The target is a hemerythrin-like domain-containing protein.

Target sequence: MNNLEWSSTYETGIGKIDNQHKNFLEIITTIQKVEKENSDVKKVMRTINELVKYAQYHFLSEENFMEEINYPEFQLHKQLHYKLIELLNIEKNNLELNQISLSHFLDFAVNWFKNHTVNEDKKIAEFFRAQI

Starting antibody Fv, numbered sequentially along each chain: VH: DVQLQESGPSLVKPSQTLSLTCSVTGDSIANDPWSWIRKFPGNRLEYMGYVLINDLTGYNPSLKSRISITRDTSKNQYYLDLNSVTTEDTATYYCANKLKRYWGQGTLVTVSA VL: DIVLTQSPATLSVTPGNSVSLSCRASQSVDTALHWYQQKSHESPRLLIKYASTLISGIPSRFSGSGSGTDFTLSINSVETEDFGMYFCQQFKSIAPTFGGGTKLEIK

The predicted pose of the binder on its target:
């Protein structure tokens, strides 16, 4: 099981983005808690829907920031966001159809988050720091 | 052309708050990040922080508990507040827009009893 | 924090000669490094961005090279207006740091 704790290695140094990343991990923790309490499937799925909507909101905030700072790879990064949301929705649908376990879905979501934050969002922050 | 001018006290007592103003003419501070940088005796430079649109800020972690950078777009000014100063905060303070390569001329602030 | 060590601390040179200034990082910064010049009584001026890209308006006698931990600023045929302080700055980490500087002075 992946570590869900916030790590300073995930920090971009852009407070709004870092706070949103923390909130994303907090929603994942909430899903685990709701599942542990033997809550009905509808309550678990409502929280998963919140995770997906939050991811969409977060990516829009990143896209707005990238436009503000004239990030040169904006279009490529935006395309990555579309594909990541598509993958997240596919995994959600597979969970609804009992084709994957909740544990599999949550591991996917954590790895999806960590890979994007560590590898791609830090590039945005580095570009910004070069200009300040 | 664009000018950045630092203003504020040249002498501050230990434990007080150092407060500086950067007045900008020839460009609007509503856009771009606007920064404070300081130069210590002995020529060491330190990036202090910035303010950006929607009052987003970023601070050097070594200063984060003591620093505040704010702006007033109606006056086209932005500000530095540094709390609880010590003699180690004696430096020349610059305001800057590094993206456009604008710098103020710097103002020396001495922290002394 | 990433520490930048500049050497030498002072470099004395006769105009017309060429020099190289060193900046070494305590850990890799890839190419996330800028070079600044600061003359007496002036504000810092950006010379080179991203280790090797010359800023528009800076004379072509300035050049930068390196990546990772070892970086060099080179000045071919030093002119009298080049004397002053030179700083490297990394922006790989959240807390950008400067090197201690190299003073370029007339021999």
């Amino acid at each position: 099981m992946n570590n869900l704790e916030w790590s300073s290695t995930y920090e971009t140094g852009i407070g709004k983005i870092d706070n949103q990343h923390k909130n994303f991990l907090e929603i994942i923790t909430t899903i685990q808690k709701v599942e542990k309490e033997n809550s009905d499937v509808k309550k678990v799925m409502r929280t998963i829907n919140e995770l997906v909507k939050y991811a969409q909101y977060h990516f829009l905030s990143e896209e707005n920031f990238m436009e503000e700072i004239n990030y040169p790879e904006f279009q490529l990064h935006k395309q990555l966001h579309y594909k990541l949301i598509e993958l997240l929705n596919i995994e959600k649908n597979n969970l609804e159809l009992n084709q994957i376990s909740l544990s599999h879905f949550l591991d996917f979501a954590v790895n999806w988050f960590k890979n994007h934050t560590v590898n791609e969002d830090k590039k945005i922050a580095e570009f910004f720091r070069a200009q300040i | 052309d664009v000018q950045l001018q630092e203003s504020g006290p040249s002498l501050v007592k230990p434990s007080q708050t150092l407060s500086l103003t950067c007045s900008v003419t020839g460009d609007s501070i509503a856009n771009d990040p606007w920064s404070w940088i300081r130069k210590f005796p002995g020529n060491r430079l330190e990036y202090m922080g910035y303010v950006l649109i929607n009052d987003l800020t970023g601070y050097n972690p070594s200063l984060k508990s003591r620093i505040s950078i704010t702006r007033d777009t109606s006056k086209n000014q932005y500000y530095l507040d540094l709390n609880s100063v010590t003699t180690e905060d004696t430096a020349t303070y610059y305001c800057a827009n590094k993206l456009k390569r604008y710098w103020g001329q710097g103002t020396l602030v001495t922290v002394s009893a | 924090d990433i520490v930048l060590t500049q050497s030498p601390a002072t470099l004395s040179v006769t105009p017309g000669n060429s020099v190289s200034l060193s900046c070494r990082a305590s850990q890799s910064v890839d190419t996330a490094l800028h070079w600044y010049q600061q003359k007496s009584h002036e504000s810092p001026r950006l010379l080179i961005k991203y280790a090797s890209t010359l800023i528009s308006g800076i004379p072509s006698r300035f050049s930068g090279s390196g990546s990772g931990t070892d970086f060099t600023l080179s000045i071919n045929s030093v002119e009298t207006e080049d004397f002053g302080m030179y700083f490297c700055q990394q922006f790989k980490s959240i807390a950008p740091t400067f090197g201690g500087g190299t003073k370029l002075e007339i021999k």

All structures and binding outcomes here are computed predictions, not measurements.

## Variant 1

If light-chain P96L is applied to the starting antibody, predicted binding goes up. Proline at this CDR-L3 position only grazes target R129, whereas leucine packs against it, probably because a longer nonpolar side chain can reach the arginine's hydrocarbon stem.

Heavy-chain contacts also shift: S35 gains a hydrogen bond to the backbone of target I132, K98 trades one there for another at target F128, and P33 and Y50 stop packing against I132. This variant becomes the parent sequence.

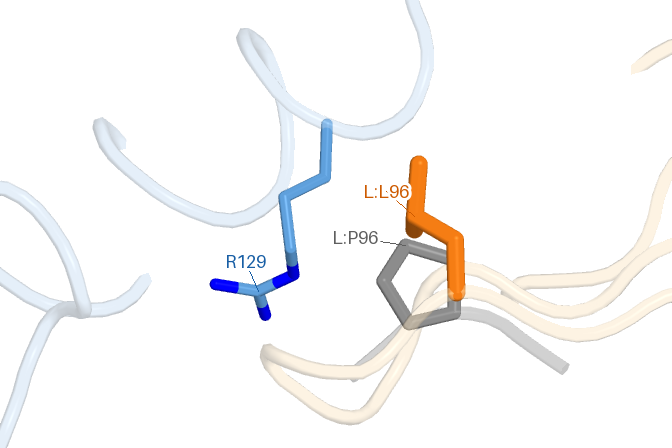
Light-chain P96L beside target R129, with the old side chain gray, the new one orange and the target blue. Only one of the repeated predictions is pictured each time, with dashes for its possible hydrogen bonds; the text goes by what most predictions agree on, which may be fewer bonds.

## Variant 2

Our model estimates that heavy-chain L52I and I53L, together with light-chain K92I, diminish binding. In CDR-H2, I52 keeps target F65 and adds E68 and F128, while L53 still rests against E68. Light-chain I92 retains a backbone hydrogen bond to target R129 but loses the salt bridge to E126. That loss may outweigh the added packing, although the mutations are not separated here.

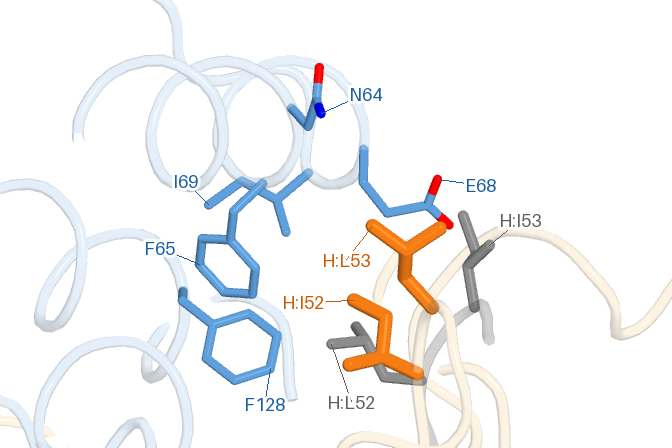
Heavy-chain L52I and I53L near target F65, E68 and F128.

## Variant 3

Think of heavy-chain P33W and K98L with light-chain H34W as a large downgrade to predicted binding. In the parent sequence, P33 lies against target F128, K98 hydrogen-bonds to the backbone of F128, Q131 and I132, and H34 to that of A130. The variant cannot be placed reliably. Crowding by the tryptophans and loss of polar side chains are both plausible causes.

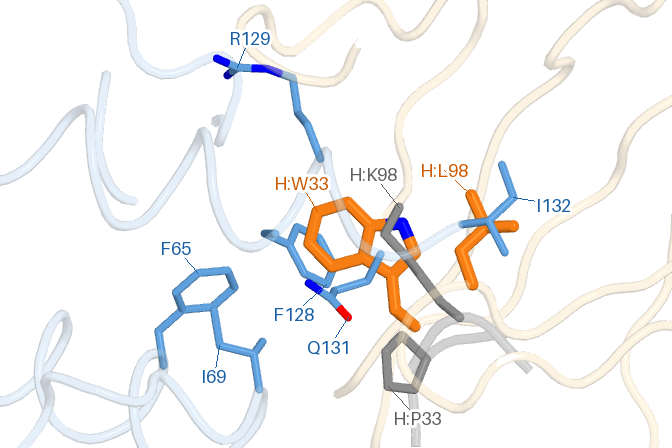
Heavy-chain K98L and P33W laid onto the parent's pose, near target F128, Q131 and I132.

## Variant 4

If light-chain F91W is introduced, binding is predicted to fall sharply. F91 nestles against target E126, R129 and A130, and its backbone hydrogen-bonds to R129. No dependable pose emerges with tryptophan, whose double ring may be too large for this site.

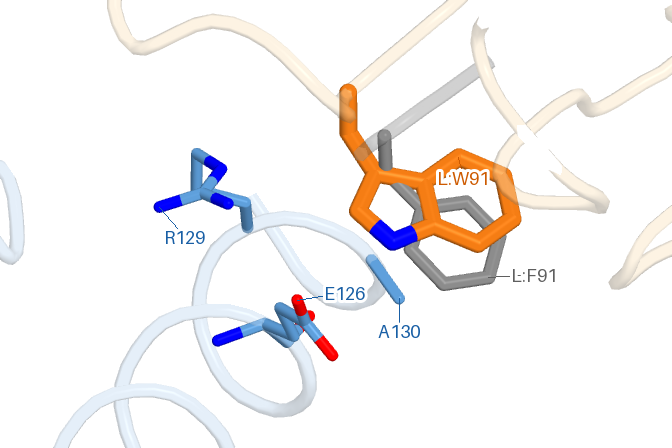
Light-chain F91W with target E126, R129 and A130.

## Variant 5

Our model estimates that light-chain I94Y weakens binding. Isoleucine lies against the target loop of E11, T12 and G13. The contacts of tyrosine are uncertain, but its long, rigid side chain may fit that loop less well than a compact aliphatic one.

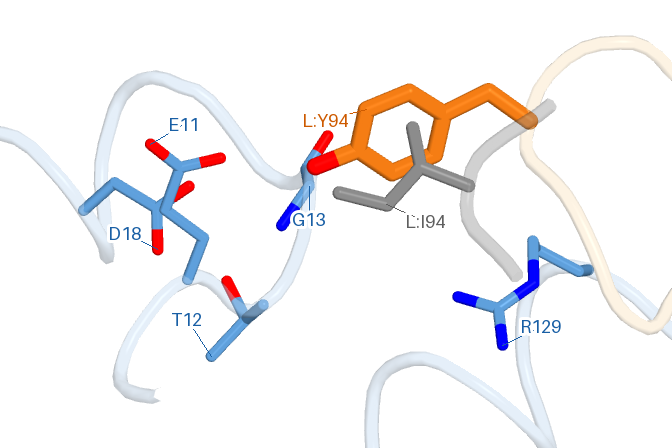
Light-chain I94Y near target E11, T12 and G13.

## Variant 6

Think of heavy-chain P33K as a downgrade to modelled binding. This CDR-H1 lysine keeps proline's packing against target F128, adds a hydrogen bond to its backbone and reaches I132. Heavy-chain L99 also gains a backbone hydrogen bond, but K98 loses its bonds to target F128 and Q131. The two positively charged lysines may compete for the same stretch of backbone.

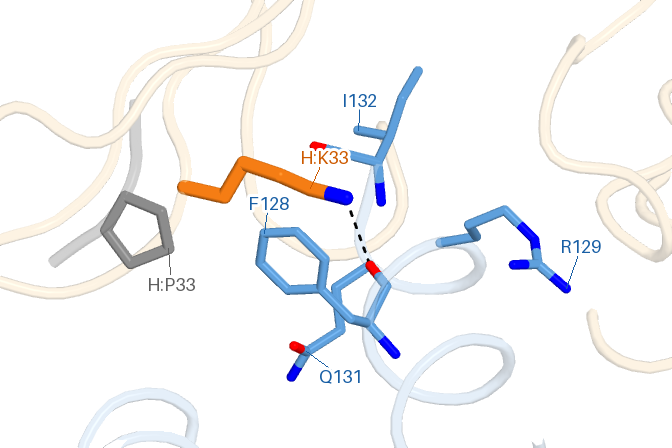
Heavy-chain P33K with target F128, Q131 and I132.

## Variant 7

If light-chain K92L is applied, predicted binding goes down. The backbone hydrogen bond to target R129 survives, but uncharged leucine cannot keep the salt bridge to E126. Heavy-chain contacts around target I132 also revert to their starting arrangement. Together with variant 2, this suggests that the charge pair matters.

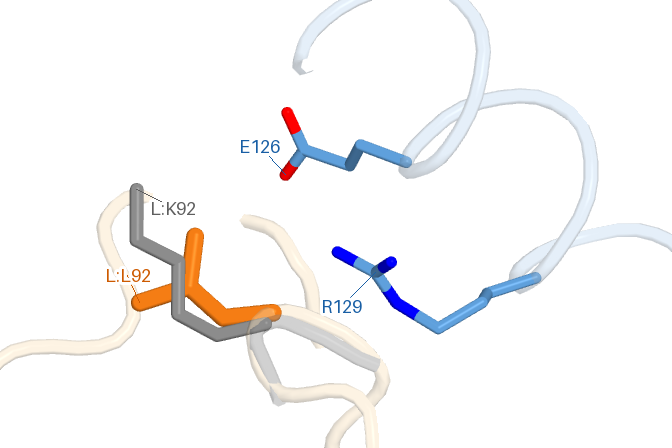
Light-chain K92L beside target E126 and R129.

## Variant 8

Our model estimates that light-chain L96Q reduces binding. Glutamine packs against target R129 as leucine does, but the heavy-chain shifts of variant 1 are undone. Since leucine outperforms both proline and glutamine, this position appears to need reach and nonpolar character together.

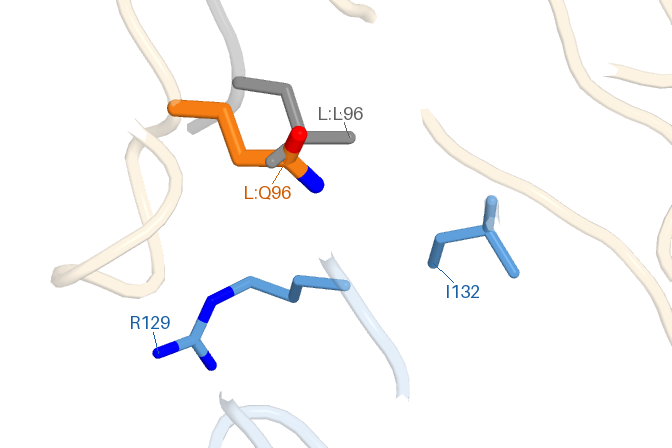
Light-chain L96Q with target R129 and I132.

## Variant 9

Think of heavy-chain Y50I as a step down in predicted binding. The CDR-H2 tyrosine packs against target F128, and the isoleucine variant has no trustworthy pose. A short, branched side chain probably cannot replace the contact between two aromatic rings.

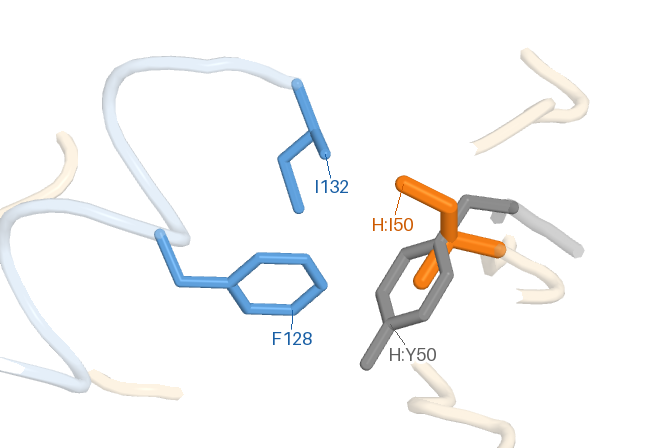
Heavy-chain Y50I near target F128 and I132.

## Variant 10

If heavy-chain Y50N is made instead, binding is expected to drop. Asparagine touches target I132 in place of F128, while heavy-chain L52 loses its contact with target F65. Both a polar and an aliphatic replacement now fall short, which points to the value of the ring.

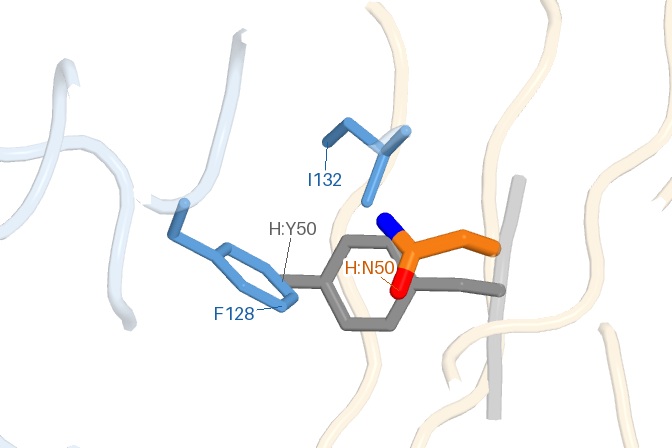
Heavy-chain Y50N near target F128 and I132.

## Variant 11

Our model estimates that heavy-chain K98Y and L99G with light-chain F91I greatly diminish binding. The mutations remove the lysine that bonds to the target's C-terminal backbone, the leucine against target I69 and Q131, and the ring against E126, R129 and A130. With three changes and no reliable pose, the loss cannot be assigned to any one.

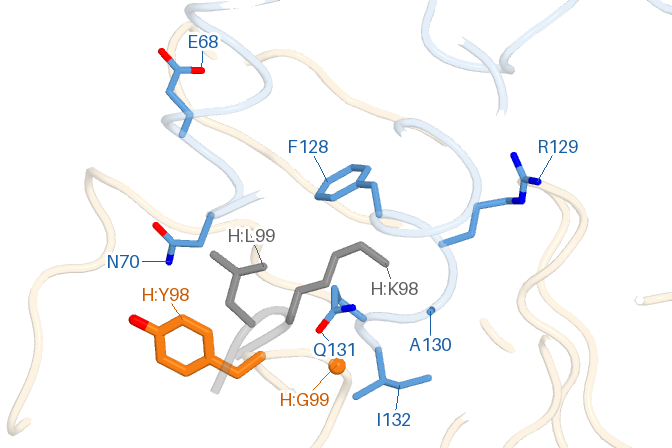
Heavy-chain K98Y and L99G laid onto the parent's pose, near target F128, Q131 and I132.

## Variant 12

Think of heavy-chain S35W and L99I with light-chain H34L as a severe downgrade to computed binding. In the parent sequence, S35 and H34 hydrogen-bond to the target backbone at I132 and A130, respectively, and L99 contacts I69 and Q131. The new arrangement is unresolved, though replacing two polar side chains with hydrophobic ones may leave target backbone groups without partners.

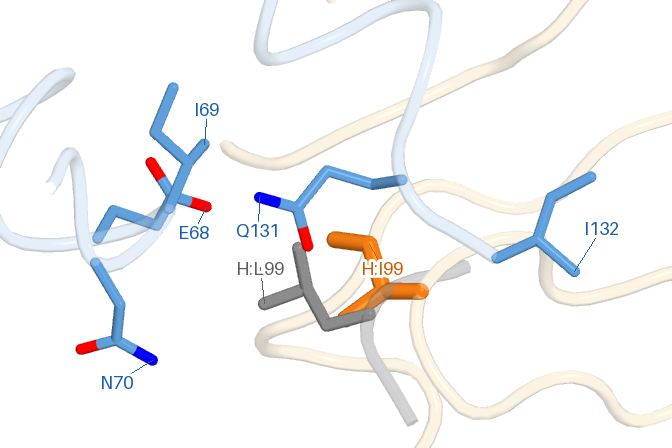
Heavy-chain L99I near target I69 and Q131.

## Variant 13

If heavy-chain L99K is applied, predicted binding rises. This CDR-H3 lysine gives up leucine's contact with target I69, still packs against Q131 and gains a backbone-to-backbone hydrogen bond with it. That bond does not involve the side chain, so lysine may help by letting the loop settle differently or by complementing nearby target E68.

Heavy-chain K98 also shifts its hydrogen bond from target F128 to I132, as it does in variants 7 and 8, so that shift alone does not decide an outcome. This variant becomes the parent sequence.

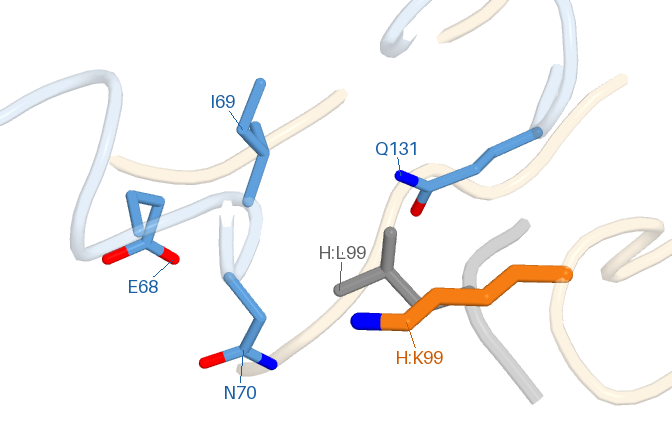
Heavy-chain L99K with target E68, I69, N70 and Q131.

## Variant 14

Our model estimates that heavy-chain N31R, L52M and L56D together boost binding. N31 has no lasting target contact, whereas arginine forms a salt bridge with E68. Flexible M52 touches both target F65 and F128, where leucine reaches only F128. L56 merely brushes target F65, and aspartate makes no persistent contact. The charge pair and broader packing are likely contributors, but neither is tested alone. All three mutations enter the parent sequence.

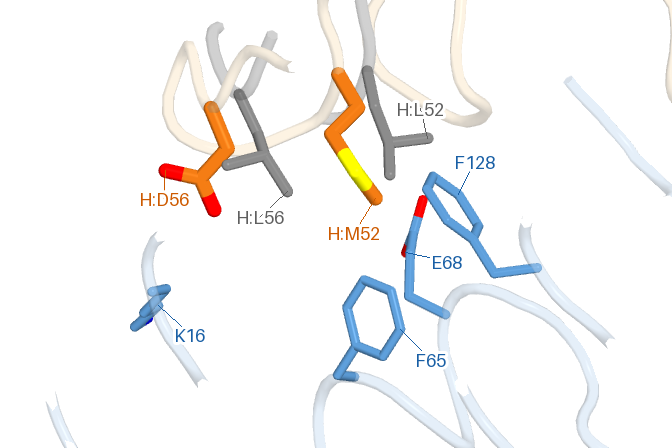
Heavy-chain L52M and L56D with target K16, F65, E68 and F128.

## Variant 15

Think of light-chain F91E as a major downgrade to predicted binding. The ring that packs against target E126, R129 and A130 is gone, and no credible pose remains. Glutamate could in principle pair with R129, but it offers little nonpolar surface and may be repelled by E126.

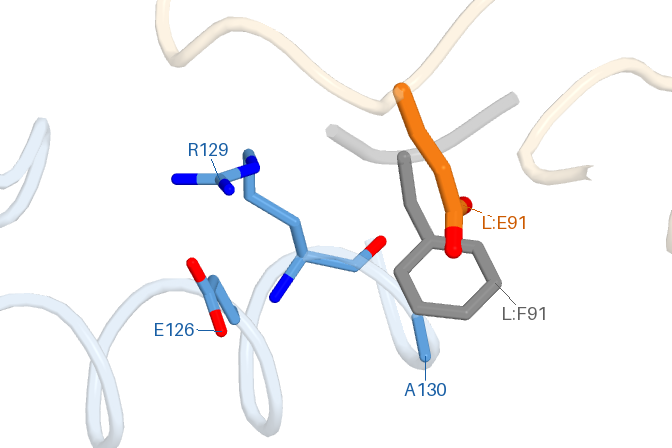
Light-chain F91E with target E126, R129 and A130.

## Variant 16

If light-chain A95S is introduced, predicted binding stays about level. Neither alanine nor serine makes sustained contact with the target, so the added hydroxyl presumably has little to act on. The parent sequence keeps alanine.

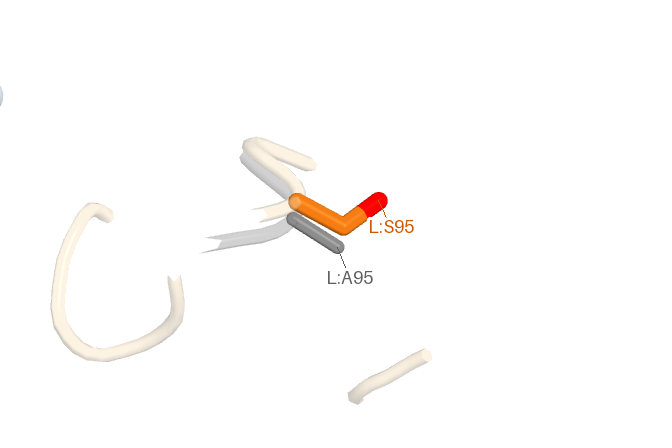
Light-chain A95S, with no target residue close enough to be drawn.

## Variant 17

Our model estimates that heavy-chain Y50F and N54I with light-chain I94L strongly diminish binding. F50 still packs against target F128 and I132, L94 still meets E11, T12 and G13, and position 54 has no stable contact before or after. Heavy-chain D56 even gains packing against target K16 and a hydrogen bond to its backbone. The contacts do not explain this result.

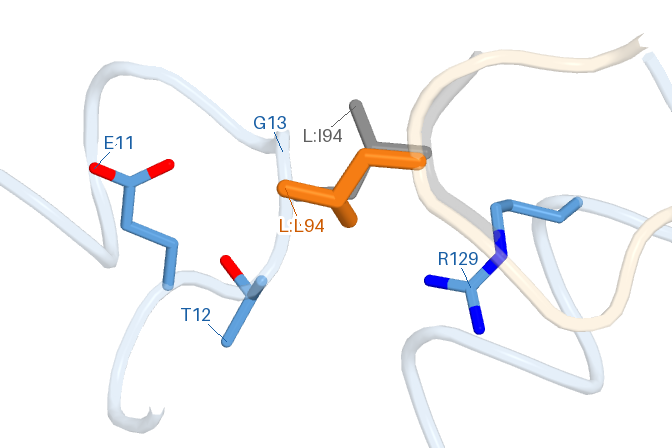
Light-chain I94L near target E11, T12 and G13.

## The resulting design

The best design carries light-chain P96L and heavy-chain N31R, L52M, L56D and L99K. Its predicted binding is far better than that of the starting antibody, and its interface is modelled with moderate confidence.

Final sequence: VH: DVQLQESGPSLVKPSQTLSLTCSVTGDSIARDPWSWIRKFPGNRLEYMGYVMINDDTGYNPSLKSRISITRDTSKNQYYLDLNSVTTEDTATYYCANKKKRYWGQGTLVTVSA VL: DIVLTQSPATLSVTPGNSVSLSCRASQSVDTALHWYQQKSHESPRLLIKYASTLISGIPSRFSGSGSGTDFTLSINSVETEDFGMYFCQQFKSIALTFGGGTKLEIK

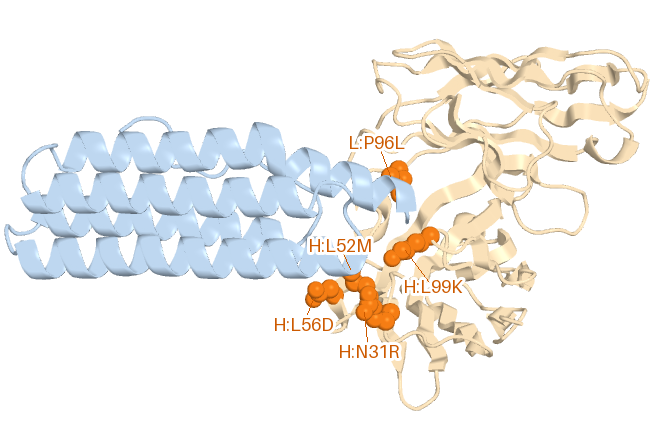
The final complex, with the target pale blue, the antibody pale orange and side chains that differ from the start as orange spheres.

The predictions favor a binder that grips the target's C-terminal stretch, E126 to I132. On the light chain, this means phenylalanine at 91, a positive charge at 92 for target E126, and nonpolar leucine at 96 against R129. Light-chain H34 bonds to the backbone of target A130, and I94 covers the loop from E11 to G13.

On the heavy chain, they favor proline at 33 and tyrosine at 50 against target F128 and I132, with lysines at 98 and 99 along I132 and Q131. Arginine at 31 for target E68 and methionine at 52 for F65 and F128 are supported as a set with aspartate at 56.

The predictions disfavor enlarging or charging light-chain 91, neutralizing 92, placing tyrosine at 94 or making 96 polar. They also disfavor lysine at heavy-chain 33 and loss of the ring at 50. Replacing heavy-chain K98 or light-chain H34 looks risky, although that evidence comes only from combined mutations.